Biochemist: A leucine stands just ahead of the cysteine-rich loop in our target, a 2Fe-2S iron-sulfur cluster binding domain protein from Candidatus Micrarchaeota. We have a nanobody facing it, numbered sequentially along its chain.

The target: MAKVTVKNDNQTVEVPDGSLLAELDGKTSILFACKSGSCGSCKCKVLEGKENLEPPNDVEQSGLATFGTDPEDRLLCVAKIKKGSVKVEY

The starting nanobody: DVQLVESGGGLVQAGGSLRVSCAASGRTFNTHADGWFRQAPGKEREFVAAIRVSTGITYYADSVKGRFTISRDSAKNTVYLQMNSLKPEDTAVYYCAAFVRVYDPYTGSVYIETYWGQGTQVTVSS

How do they meet?

Structural biologist: The structures and outcomes here are all computed, and none has been checked by experiment. That leucine, target L31, touches the binder's A33, R52, Y59 and F99. Framework F47 covers target A33, C34 and C39, while CDR3 reaches target D9, Q11 and the loop from K27 to S29.

Biochemist: What does Y59L+Y111F do?

Structural biologist: It is predicted to bind far worse, with no reliable docking. Y59 in CDR2 lay against target L31, C39, G40 and S41, and Y111 in CDR3 against target K27. Leucine may cover that patch less well than a flat ring, but either substitution could be responsible.

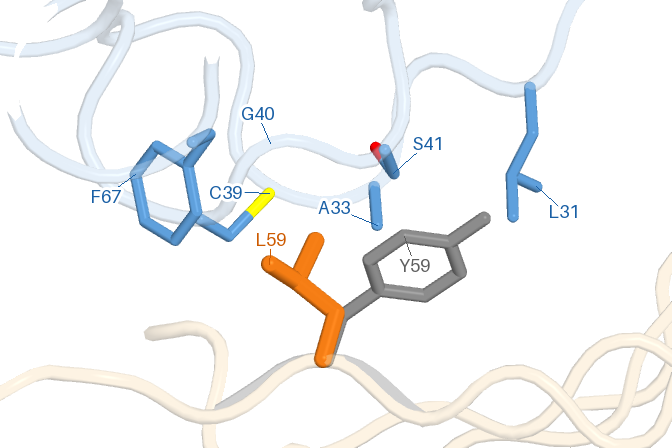
Y59L laid onto the earlier pose near target L31, C39, G40 and S41, with the old side chain gray, the new one orange and target residues blue. Here and below, any dashes link polar atoms that lie close in one sampled model; the text follows the consensus of the predictions, so the two can differ.

Biochemist: And Y59F+S109A?

Structural biologist: This is expected to help, and becomes the current lead. F59 keeps a ring against target L31, G40 and S41, though it leaves C39. Position 109 in CDR3 only grazes target Q11, before and after. Binder R52 and I112 each lose a hydrogen bond, so the contacts don't explain the gain.

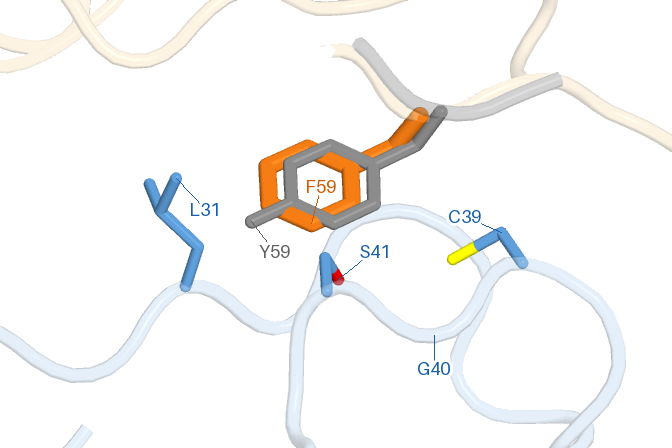
Y59F beside target L31, C39, G40 and S41.

Biochemist: From that lead, F99L+Y111L?

Structural biologist: That step is far inferior by the score. In CDR3, L99 scarcely reaches target L31, where phenylalanine sat snugly, and L111 lets go of target K27. The leucines probably lack the reach and breadth of the rings.

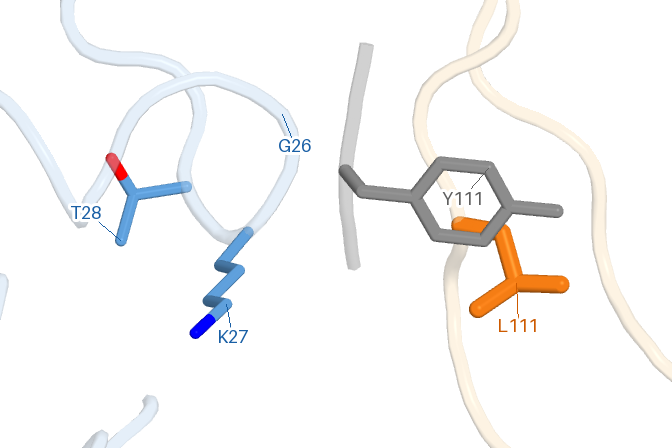
Y111L near target G26, K27 and T28.

Biochemist: What about A33M+F99L?

Structural biologist: It is expected to hurt badly, and no dependable complex emerges. Binder A33, in CDR1, and F99 both rested on target L31. Methionine may crowd that leucine just as position 99 withdraws support.

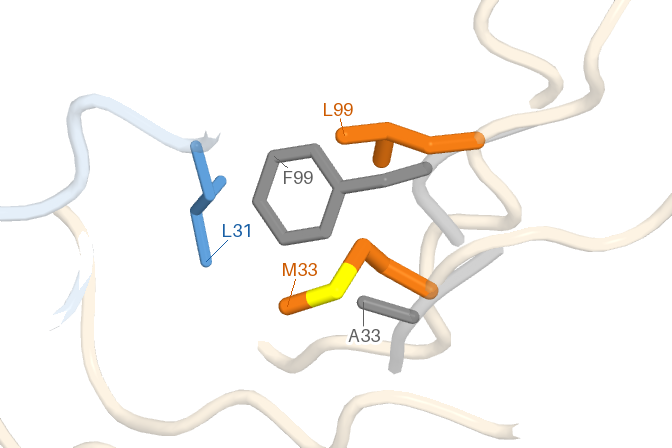
A33M+F99L around target L31.

Biochemist: How does F59S+Y111T fare?

Structural biologist: It is predicted to destabilize the complex severely, leaving the binder's placement uncertain. Small polar side chains replace the rings on target L31 and K27, presumably burying much less hydrophobic surface.

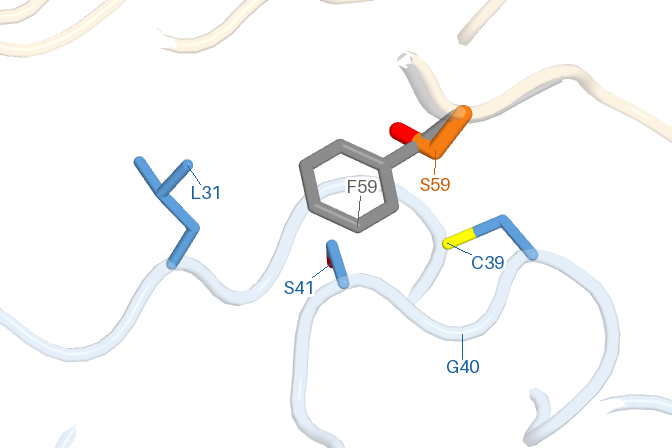
F59S laid onto the earlier pose by target L31, G40 and S41.

Biochemist: And A33I+F59T?

Structural biologist: This is expected to reduce affinity sharply, again without a trustworthy pose. Both positions bordered target L31. Branched isoleucine may need more room than alanine, and threonine may be too short to span target G40 and S41.

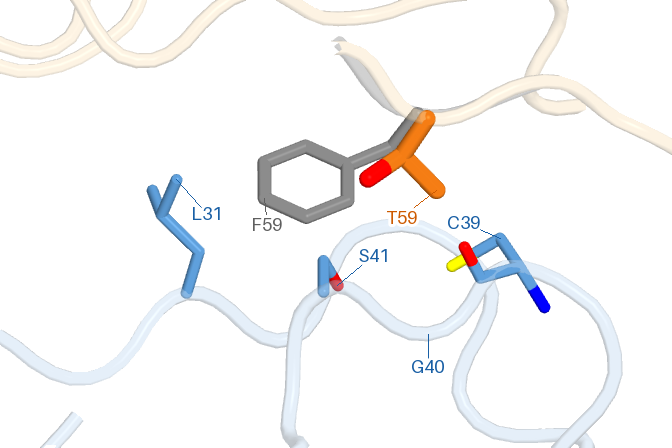
F59T laid onto the earlier pose by target L31, G40 and S41.

Biochemist: What happens with F59N+F99W?

Structural biologist: The pair is predicted to bind much worse, and finds no convincing orientation. Both phenylalanines touched target L31. An amide seems a poor partner for leucine, and tryptophan may be too bulky, but their effects can't be separated.

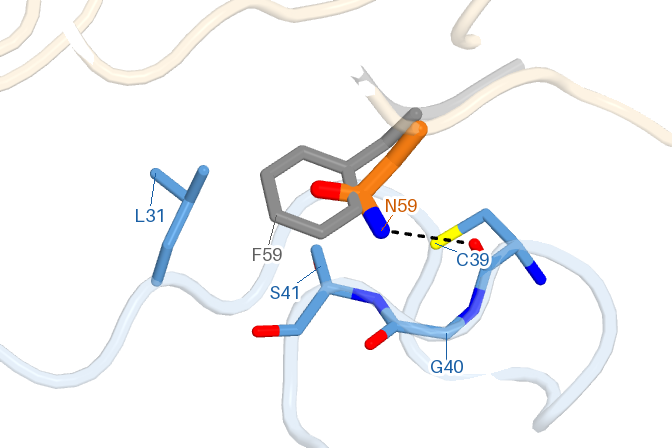
F59N near target L31, G40 and S41.

Biochemist: And F59M+R101Y?

Structural biologist: It is far inferior by the score, with the docking unresolved. Methionine is hydrophobic but offers target L31 and G40 no flat face. Tyrosine also can't make the salt bridge that R101 in CDR3 formed with target D9.

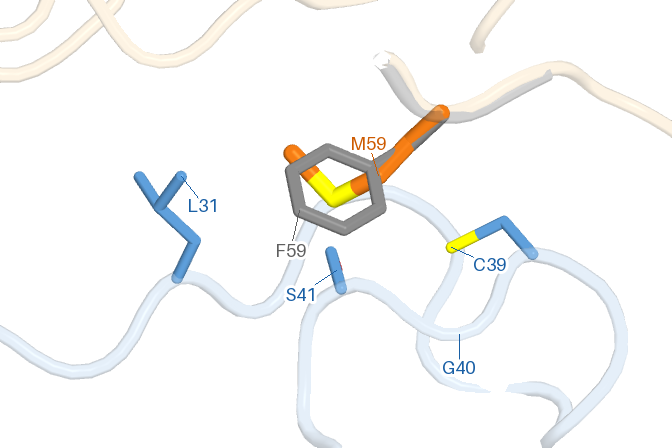
F59M laid onto the earlier pose by target L31, G40 and S41.

Biochemist: What comes of V102K+I112Y, both in CDR3?

Structural biologist: They are predicted to stabilize the complex, and join the current lead. I112 rested on target S29. Y112 lies across target G26, T28 and S29, hydrogen-bonds to D9 and pairs its backbone with that of G26. Position 102 has no lasting contact either way, and binder R101 loses its salt bridge. The wider coverage plausibly helps, though this step doesn't isolate it.

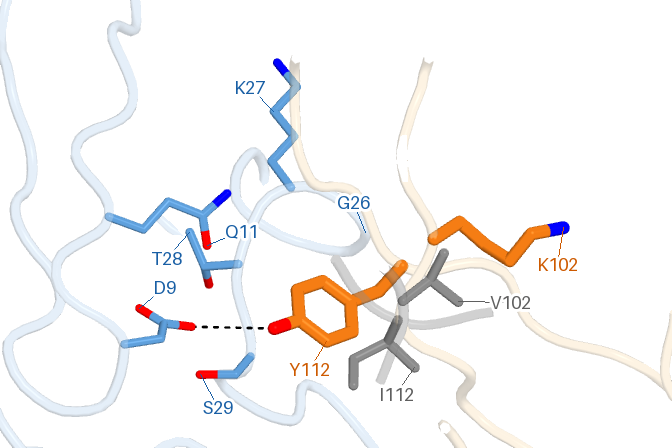
I112Y+V102K with target D9, G26, T28 and S29.

Biochemist: Then Y103T+Y112I?

Structural biologist: Predicted binding is about the same, so the lead stays. Position 103 in CDR3 remains off the target. I112 keeps the backbone bond to target G26 and the contact with S29. It loses target D9, but binder R101 regains its salt bridge there, perhaps compensating. The tyrosine at 112 therefore looks replaceable.

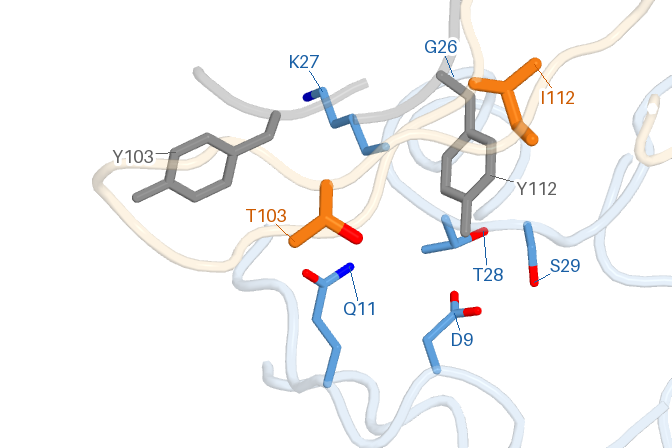
Y112I+Y103T with target D9, G26 and S29.

Biochemist: And F29S+Y112I?

Structural biologist: This is expected to hurt. I112 now holds only target S29, without the bond to G26. Binder position 29 in CDR1 has no stable contact as either residue, so the phenylalanine may support the binder's own loop.

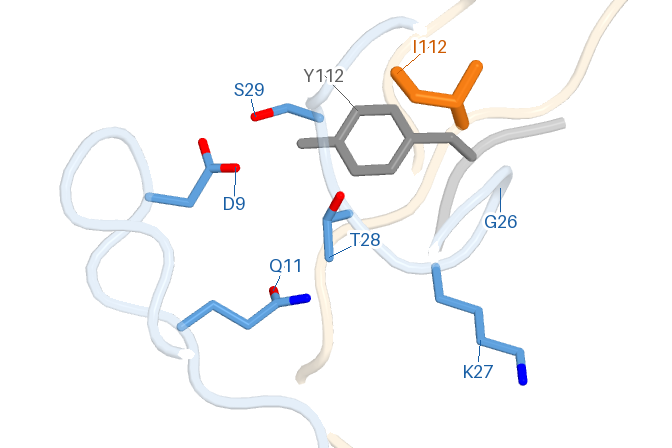
Y112I near target D9, G26 and S29.

Biochemist: What of F99Y+Y112R?

Structural biologist: It is expected to reduce affinity greatly. F99 has no steady contact in the current lead, whereas Y99 reaches target L31. R112 forms a salt bridge with target D25 and keeps G26, but abandons D9, T28 and S29, and binder F59 slips off L31. The new charge pair apparently can't make up for the lost packing.

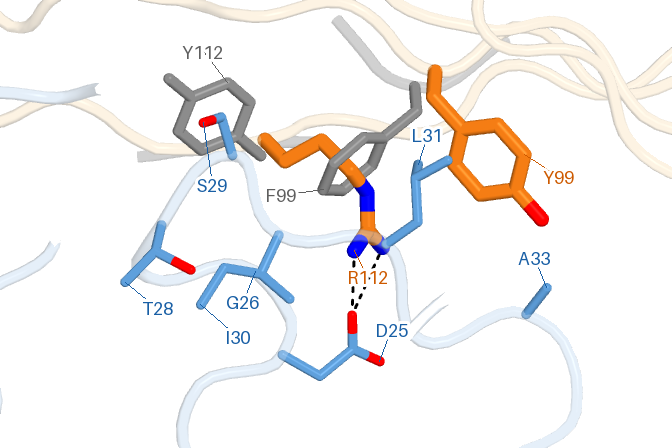
Y112R+F99Y with target D25, G26, S29 and L31.

Biochemist: How about R52L+F99I?

Structural biologist: That is predicted to bind worse. R52 in CDR2 leaned on target Y90, while the shorter leucine meets L31 instead, and I99 only brushes L31. Arginine's long side chain may be needed to reach Y90.

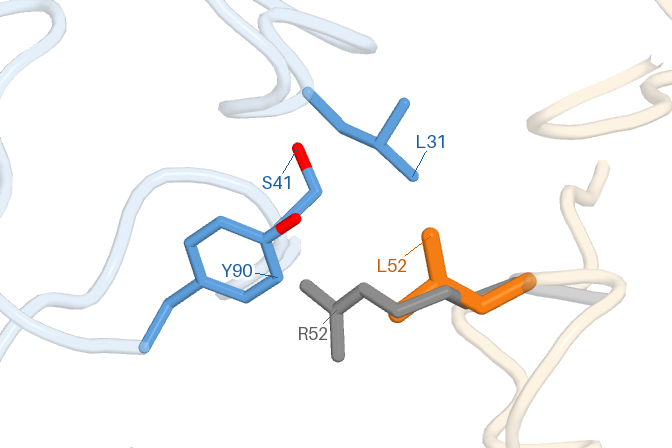
R52L among target L31, S41 and Y90.

Biochemist: And H32W+A33Y in CDR1?

Structural biologist: These are predicted to destabilize the complex heavily. W32 still touches target S29, but loses histidine's hydrogen bond to its backbone and the contact with L31. Y33 stays on target L31, while binder F47 comes off target C34. The added bulk probably wedges the surfaces apart.

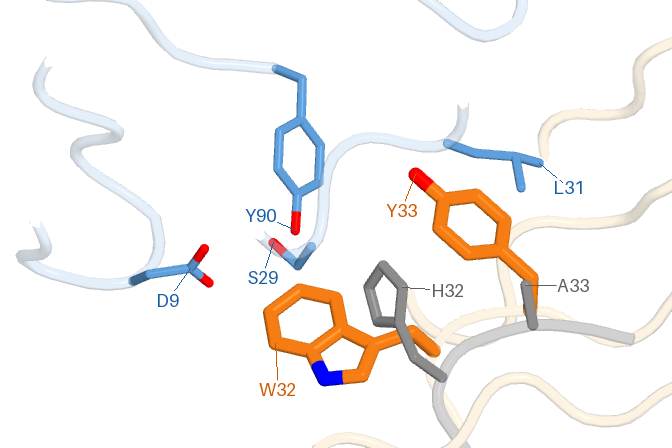
H32W+A33Y with target S29, L31 and Y90.

Biochemist: What about R52L+F99L?

Structural biologist: It is far inferior by the score. L52 only skims target L31 and Y90, and L99 hardly meets L31. Only position 99 differs from R52L+F99I, so leucine seems to suit it less than isoleucine in this setting.

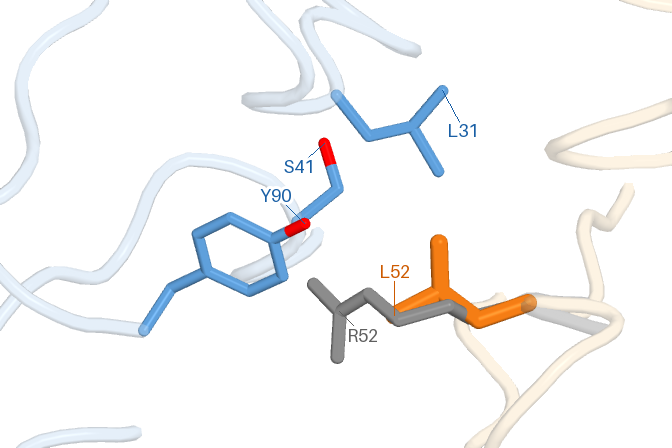
R52L near target L31, S41 and Y90.

Biochemist: And F99Y+Y103T?

Structural biologist: This is expected to enhance affinity, and becomes the current lead. Y99 hydrogen-bonds to the backbone of target G26 and T28 and lies against G26, S29 and L31. Binder Y112 adds target K27, while T103 stays clear of the interface. The new hydroxyl is a likely contributor, but Y99 made no such bonds alongside R112, so its neighbors seem to matter.

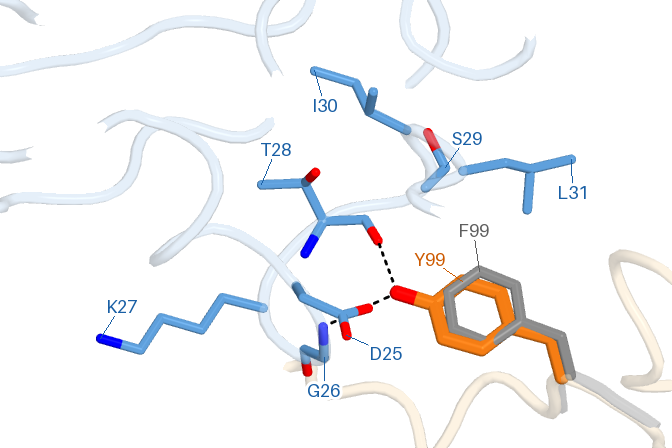
F99Y with target G26, T28, S29 and L31.

Biochemist: What does R101L+Y112I do?

Structural biologist: It is roughly equal by the score, and isn't carried forward. L101 settles on target S29, where arginine had no firm contact. I112 keeps S29 and the backbone bond to G26, but gives up D9, K27 and T28, and binder Y99 loses both hydrogen bonds. New packing, including binder F59 on target C39 and V110 on D9, may offset those losses.

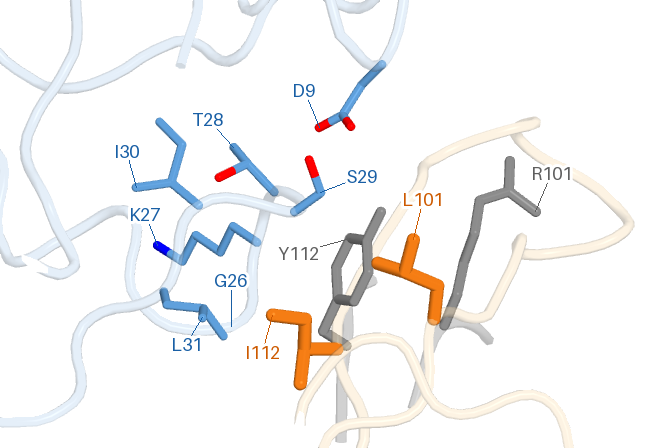
Y112I+R101L with target D9, G26, T28 and S29.

Biochemist: Which design is best overall?

Structural biologist: The one with Y59F+F99Y+V102K+Y103T+S109A+I112Y. It is predicted to bind far better than the start, with a confidently modelled interface.

Its sequence: DVQLVESGGGLVQAGGSLRVSCAASGRTFNTHADGWFRQAPGKEREFVAAIRVSTGITFYADSVKGRFTISRDSAKNTVYLQMNSLKPEDTAVYYCAAYVRKTDPYTGAVYYETYWGQGTQVTVSS

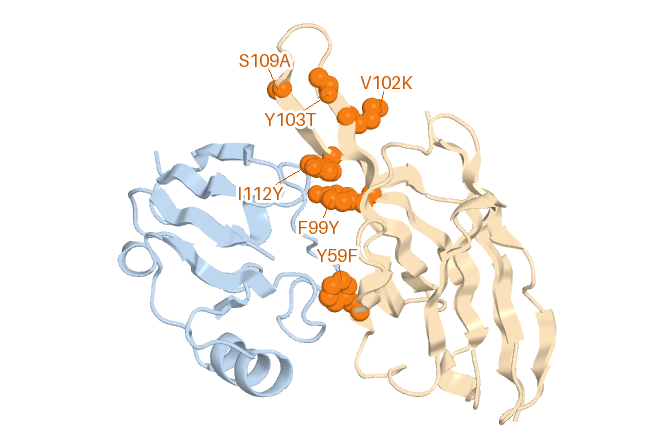
The whole final complex, with the target pale blue, the binder pale orange and the side chains that differ from the start as orange spheres.

Biochemist: So what does this target want from a binder?

Structural biologist: The predictions favor close packing around target L31 and hydrogen bonds to the loop backbone from G26 to S29, though every step paired two substitutions, so individual preferences are inferred. In the binder, that means an aromatic ring at 59, small alanine at 33, histidine at 32 bonding to target S29, and arginine at 52 reaching target Y90. F47, never varied, covers the target's cysteine-rich loop. Tyrosine at 99 can combine packing with backbone bonds, and 112 takes tyrosine or, with suitable neighbors, isoleucine.

The predictions disfavor non-aromatic residues at 59, extra bulk at 32 and 33, leucine at 52 or 99, and trading the packing at 112 for a salt bridge.